# Side-chain changes in a minibinder against a PadR-family regulator

The surface this minibinder covers on its target, a PadR-family transcriptional regulator, combines helices bearing aromatic side chains with a strand region rich in arginine and lysine. The binder is helical and 93 residues long.

Target: MPTAKPDLLHGTLDLLILRALALGALHGWAVSKRIQEMSRDVLRVNQGSLYPALYRLEDRGWITGDDGTSPEGRRIKLYRLTAAGRRQLTQEVAAWRLFSGAVENVLGTT

Starting binder: GLSVDEARDRLEAVAMKFLEEVENMEDPRDEKKIEAIAEKYYKKLKKLHKKLSKKISSEEDKKLADKHYSDFDDMINDYENKYLLIAKLLKAQ

Backbone model:
Amino acid sequence: MPTAKPDLLHGTLDLLILRALALGALHGWAVSKRIQEMSRDVLRVNQGSLYPALYRLEDRGWITGDDGTSPEGRRIKLYRLTAAGRRQLTQEVAAWRLFSGAVENVLGTT
Amino acid sequence: GLSVDEARDRLEAVAMKFLEEVENMEDPRDEKKIEAIAEKYYKKLKKLHKKLSKKISSEEDKKLADKHYSDFDDMINDYENKYLLIAKLLKAQ
Repeated sequence: MPTAKPDLLHGTLDLLILRALALGALHGWAVSKRIQEMSRDVLRVNQGSLYPALYRLEDRGWITGDDGTSPEGRRIKLYRLTAAGRRQLTQEVAAWRLFSGAVENVLGTT
Repeated sequence: GLSVDEARDRLEAVAMKFLEEVENMEDPRDEKKIEAIAEKYYKKLKKLHKKLSKKISSEEDKKLADKHYSDFDDMINDYENKYLLIAKLLKAQ
């Protein structure tokens, strides 16, 4: 059994990746750091979940990984949100807010 | 034959062992060691992919496995670059 914090739900991780990349292109490992920073360290993304999610989002055309060369001459891959990814993010944020608001209403009912 | 999902999982395990070995380095400033570890795991990943690809019968599934191999090769490269950057920053202290 894992000894670390539980992984995020599959669909939730995809949303968080899209949101992190909306702020700018990032190396894959930097995406998890940005999610942790944006959540004020509440959310943790394990490596076994991160890269499969990046590949899935790239396959769907919502993000693109651009091959490039660093100033030091090394191969790098930088992920960025596509136009389709921005549209998907907008839809997913709206759906999440509706869902989470409904859940909070139920939890607040006396 | 071997499923694409099983091939993916085995390739992922190789990439995760790369991360473990680099994270357990005695001297995180040793750039040459980081590069040597990465080279070892690029070779292991490539060799494993060739072996697994032979066990996949569908040409469509072979293409999916090729993409998984490329993706995990990219993952190793991305983290190699991260650890090289960290090593450089530590040496500048």

All structures and binding effects here are computed, not measured in a laboratory. Each variant is compared with the parent sequence, meaning the best design so far.

## N81Q

Binder Asn81, on helix 3, hydrogen-bonds to the backbone of target Arg75. The N81Q variant shows greatly reduced predicted binding. No reliable pose emerges, but a backbone contact may leave little room for an extra methylene.

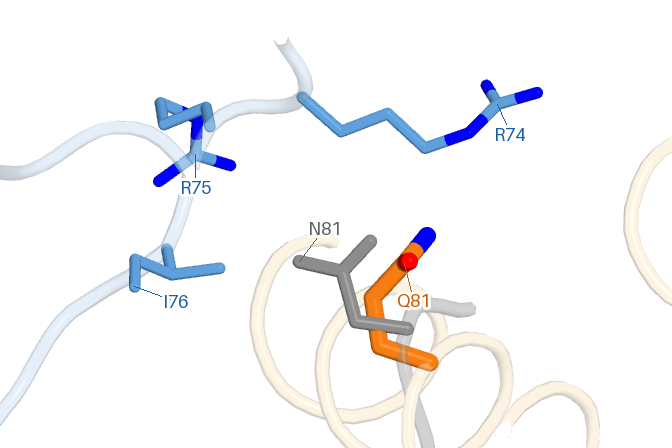
N81Q beside target Arg74, Arg75 and Ile76, with the old side chain gray, the new one orange and target residues blue. The close-ups each come from a single predicted structure, whose polar contacts are dashed; only those that persist from model to model count as bonds in the text.

## L84Q

Binder Leu84, on helix 3, rests against target Arg74. The L84Q variant is expected to lose much of its affinity. Its placement is uncertain; a polar amide probably makes a poor partner for arginine's hydrocarbon stem.

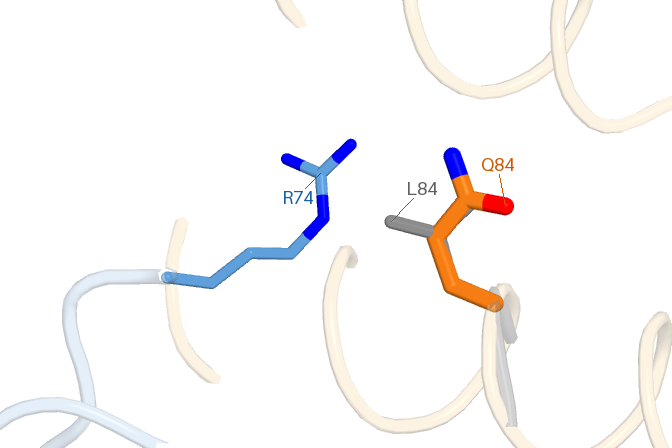
L84Q laid onto the parent's pose, beside target Arg74.

## D74E

Binder Asp74, on helix 3, forms salt bridges with target Arg75 and Lys77, close to target Asp67. Flagging D74E: probably looser than the parent sequence in the model. The pose is unresolved, but since the charge is unchanged, side-chain length likely matters.

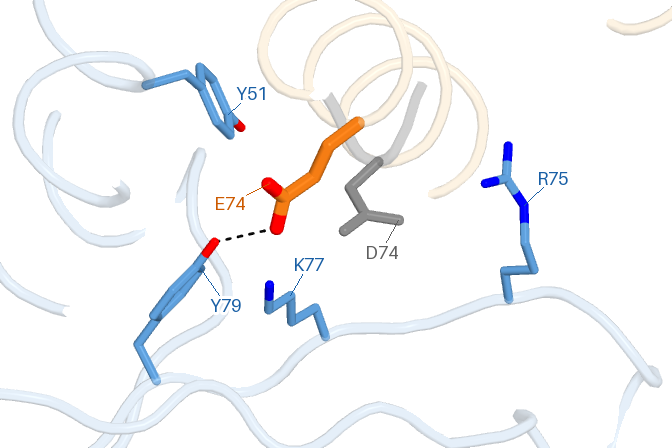
D74E with target Tyr51, Arg75 and Lys77.

## D78R

Binder Asp78, on helix 3, hydrogen-bonds to target Tyr51 and the backbone of target Gly28 and Trp29. The D78R variant shows sharply reduced computed binding. It has no dependable pose, presumably because a long cation cannot replace a compact hydrogen-bond acceptor.

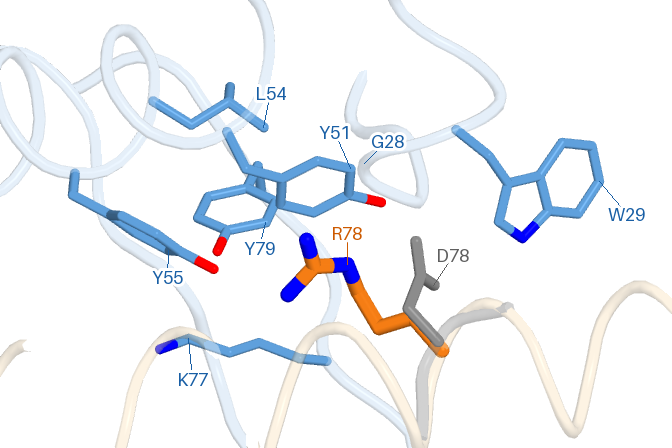
D78R laid onto the parent's pose, near target Gly28, Trp29 and Tyr51.

## N77Y

Binder Asn77, on helix 3, hydrogen-bonds to both backbone and side chain of target Arg75. The N77Y variant is predicted to lose affinity heavily. The model cannot place it securely, and the bulky ring plausibly disrupts this close polar fit.

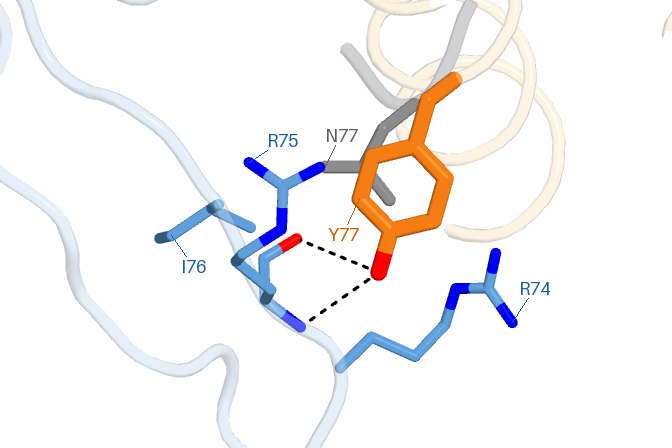
N77Y beside target Arg74, Arg75 and Ile76.

## Y79Q

Binder Tyr79, on helix 3, lies against target Trp29, Gln47 and Tyr51, hydrogen-bonding to Gln47. Flagging Y79Q: predicted to be far looser than the parent sequence. No trustworthy pose results. Glutamine may give up the ring's packing without positioning its amide to compensate.

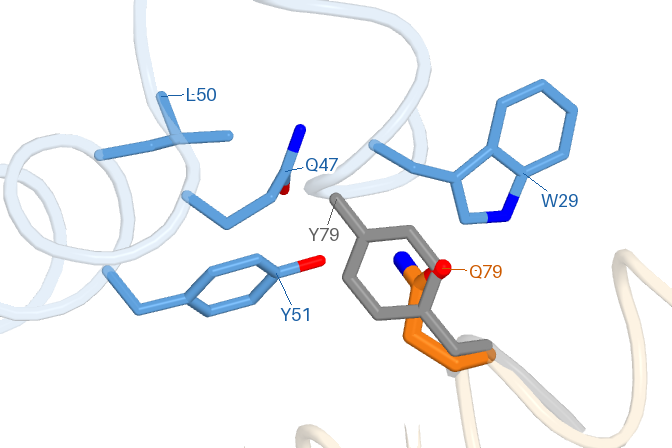
Y79Q laid onto the parent's pose, near target Trp29, Gln47 and Tyr51.

## D71I

Binder Asp71, on helix 3, touches target Tyr55 and makes a backbone hydrogen bond to it, but sits near the like charge of target Glu58. The D71I variant shows improved predicted binding and becomes the parent sequence.

Ile71 nestles against target Tyr51, Pro52 and Tyr55. Covering this nonpolar patch and removing the repulsion likely outweigh the hydrogen bonds lost from binder Asn77 to target Arg75 and from binder Asp78 to target Gly28.

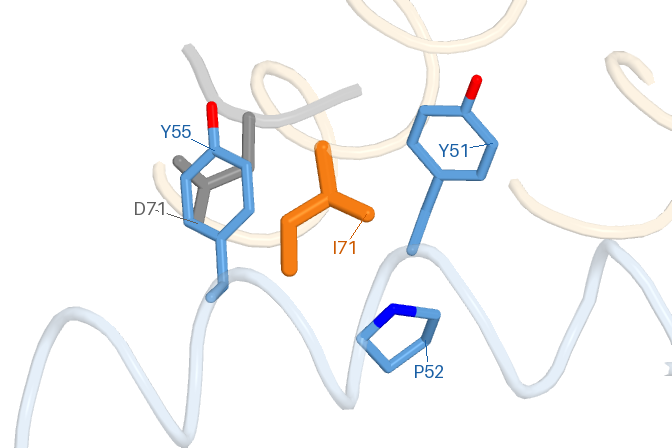
D71I with target Tyr51, Pro52 and Tyr55.

## M16F and Y42E

Binder Met16, on helix 1, grazes target Gln47 and Gly48, while binder Tyr42, on helix 2, brushes target Arg75. The M16F plus Y42E variant is expected to lose affinity, so the pair is dropped. Phe16 sits more fully against the same partners, and Glu42 has no lasting target contact. This variant alone cannot show which change is responsible.

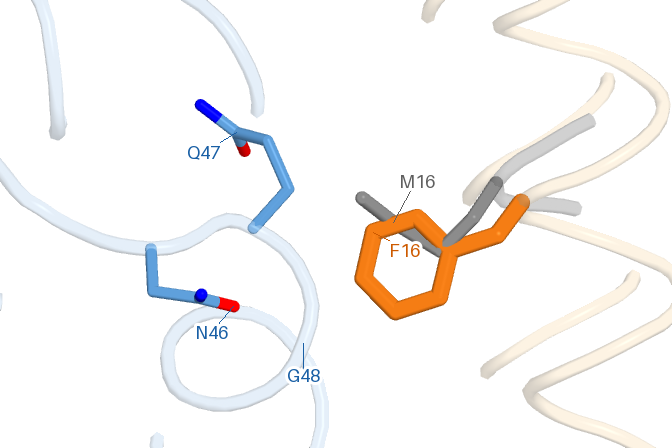
M16F beside target Asn46, Gln47 and Gly48.

## L84I

Binder Leu84 still leans on target Arg74. Flagging L84I: probably indistinguishable from the parent sequence in the model, so leucine stays. Ile84 only skims the arginine, while binder Ser70 and Asp74 gain contacts with target Tyr55, possibly offsetting the looser fit.

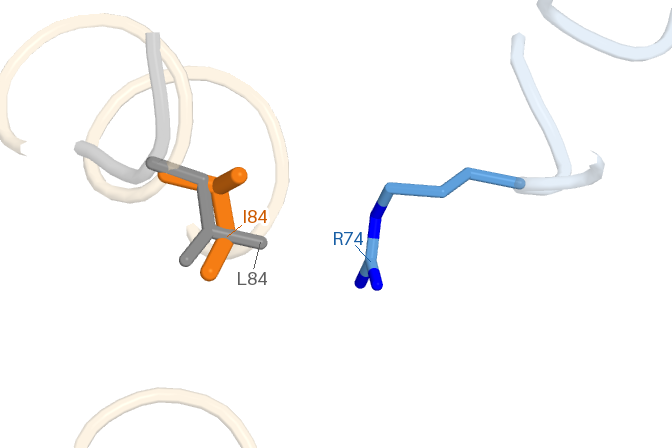
L84I beside target Arg74.

## E12K

Binder Glu12, on helix 1, lies against target Gly48. The E12K variant shows improved modelled binding and is carried forward. Lys12 touches the same glycine, and the salt bridge from binder Lys67 to target Asp59 drops out, so the contacts do not explain the gain.

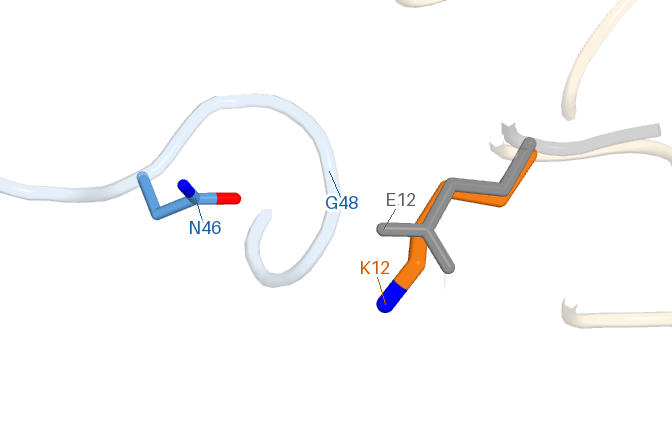
E12K near target Asn46 and Gly48.

## L89E

Binder Leu89, on helix 3, makes no consistent target contact. The L89E variant is predicted to keep roughly the affinity of the parent sequence, which stays in place. Glu89 also stays off the target, the likely reason it matters little.

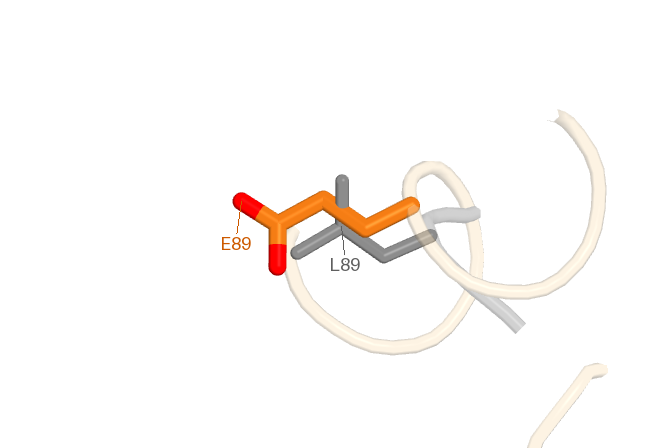
L89E, with no target residue near enough to draw.

## Y79N and L89E

Binder Tyr79 contacts target Trp29, Gln47 and Tyr51, while binder Leu89 lies outside the interface. Flagging Y79N with L89E: probably tighter than the parent sequence, as computed. Both changes are carried forward.

Asn79 hydrogen-bonds to target Tyr51, Glu89 remains uninvolved, and binder Asp78 gains hydrogen bonds to the backbone of target Gly28 and Trp29. Because L89E alone is neutral, Y79N probably supplies the gain. The short amide may let Asp78 settle in a way glutamine does not, although Y79Q comes from a different parent.

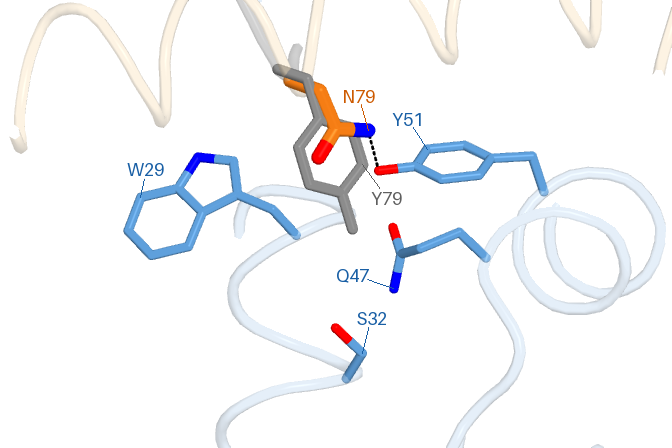
Y79N with target Trp29, Ser32, Gln47 and Tyr51.

## K12E and M75F

Binder Lys12 touches target Gly48, and binder Met75, on helix 3, rests on target Gln47 and Tyr51. The K12E plus M75F variant shows greatly reduced predicted binding and is set aside.

Both new residues keep those partners, but binder Phe72 loses target Pro52 and binder Asp78 loses target Gly28. A rigid ring may displace the helix, yet K12E also undoes an earlier gain, so neither change can take all the blame.

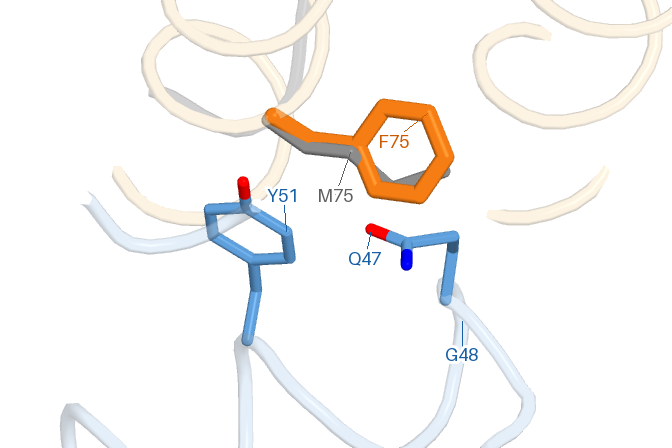
M75F beside target Gln47, Gly48 and Tyr51.

## Y42L

Binder Tyr42 has only glancing contact with target Arg75. The Y42L variant is expected to lose affinity, so tyrosine stays. Leu42 makes no stable target contact, and binder Asn77 and Asp78 lose their bonds to the backbone of target Arg75 and Gly28, respectively. The tyrosine may support helix 3 indirectly.

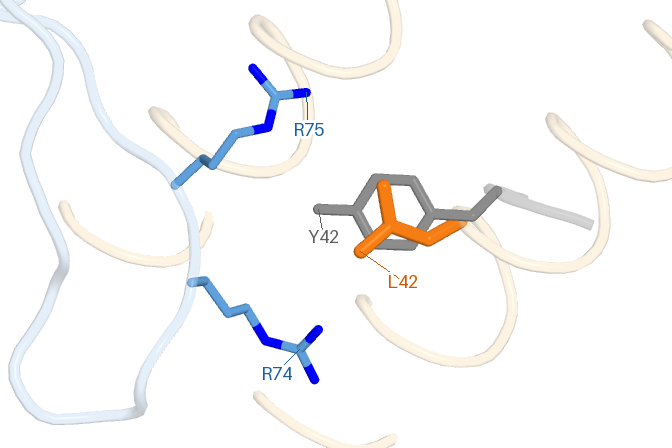
Y42L near target Arg74 and Arg75.

## L84D

Binder Leu84 offers a nonpolar face to target Arg74. Flagging L84D: modelled as far looser than the parent sequence, and not kept.

Instead of pairing with the arginine, Asp84 ends up near target Glu72. Binder Asp78, Asn79 and Asn81 lose hydrogen bonds, despite new packing nearby. Charge repulsion probably compounds the loss of nonpolar contact, consistent with glutamine faring badly here and isoleucine being tolerated.

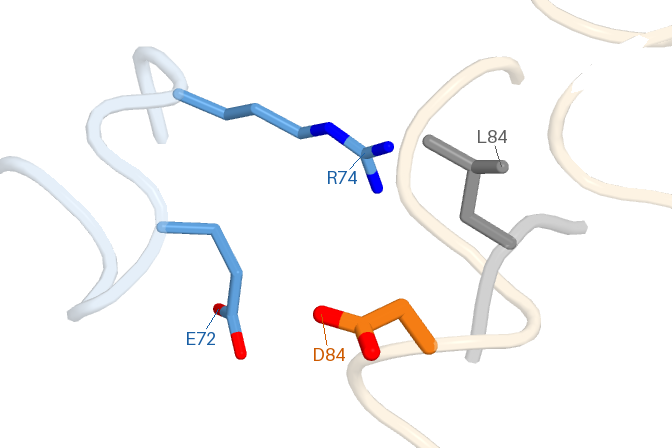
L84D near target Glu72 and Arg74, with the parent laid onto the new pose.

## M16F

Binder Met16 lightly touches target Gln47 and Gly48. The M16F variant shows essentially unchanged predicted binding, and methionine stays. Phe16 fits more closely against both, but binder Lys12, Phe72 and Glu80 lose packing and binder Lys88 approaches target Arg74, perhaps cancelling any benefit. This points to Y42E as the likelier liability in the earlier pair, though the parents differ.

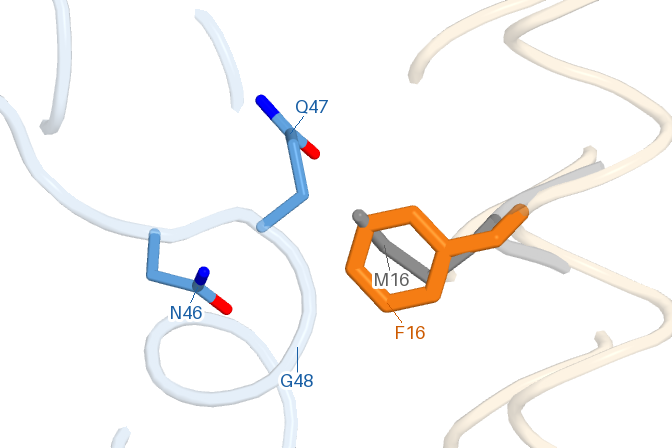
M16F with target Asn46, Gln47 and Gly48.

## The final design and what this target wants

The best design carries E12K, D71I, Y79N and L89E. It is predicted to bind far better than the start, with a confidently modelled interface.

Final binder: GLSVDEARDRLKAVAMKFLEEVENMEDPRDEKKIEAIAEKYYKKLKKLHKKLSKKISSEEDKKLADKHYSIFDDMINDNENKYLLIAKELKAQ

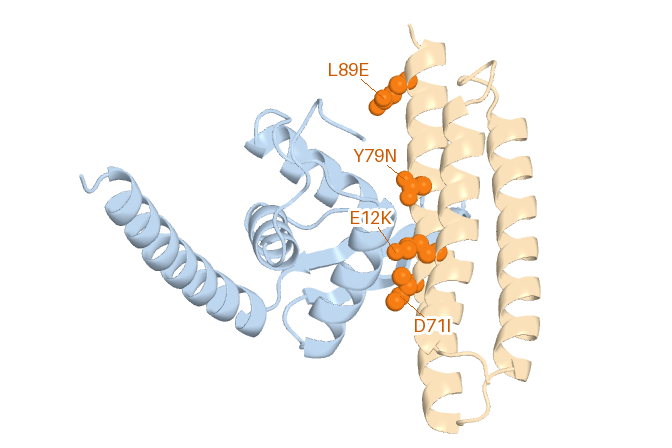
The final complex, with the target pale blue, the binder pale orange and side chains that differ from the start as orange spheres.

The predictions favor an interface carried by binder helix 3. Short polar side chains suit the target's exposed backbone: binder Asp78 at target Gly28 and Trp29, and binder Asn77 and Asn81 at target Arg75. Binder Asn79 adds a hydrogen bond to target Tyr51, while binder Asp74 pairs with target Arg75 and Lys77.

Nonpolar side chains are favored at binder position 71, over target Tyr51, Pro52 and Tyr55, and at position 84, against target Arg74. At the binder's edges, the models prefer Lys12 and Tyr42, for less obvious reasons.

On the binder, the predictions argue against longer side chains at 74, 77, 78 and 81, glutamine at 79, polar or acidic residues at 84, and combining Glu12 with Phe75.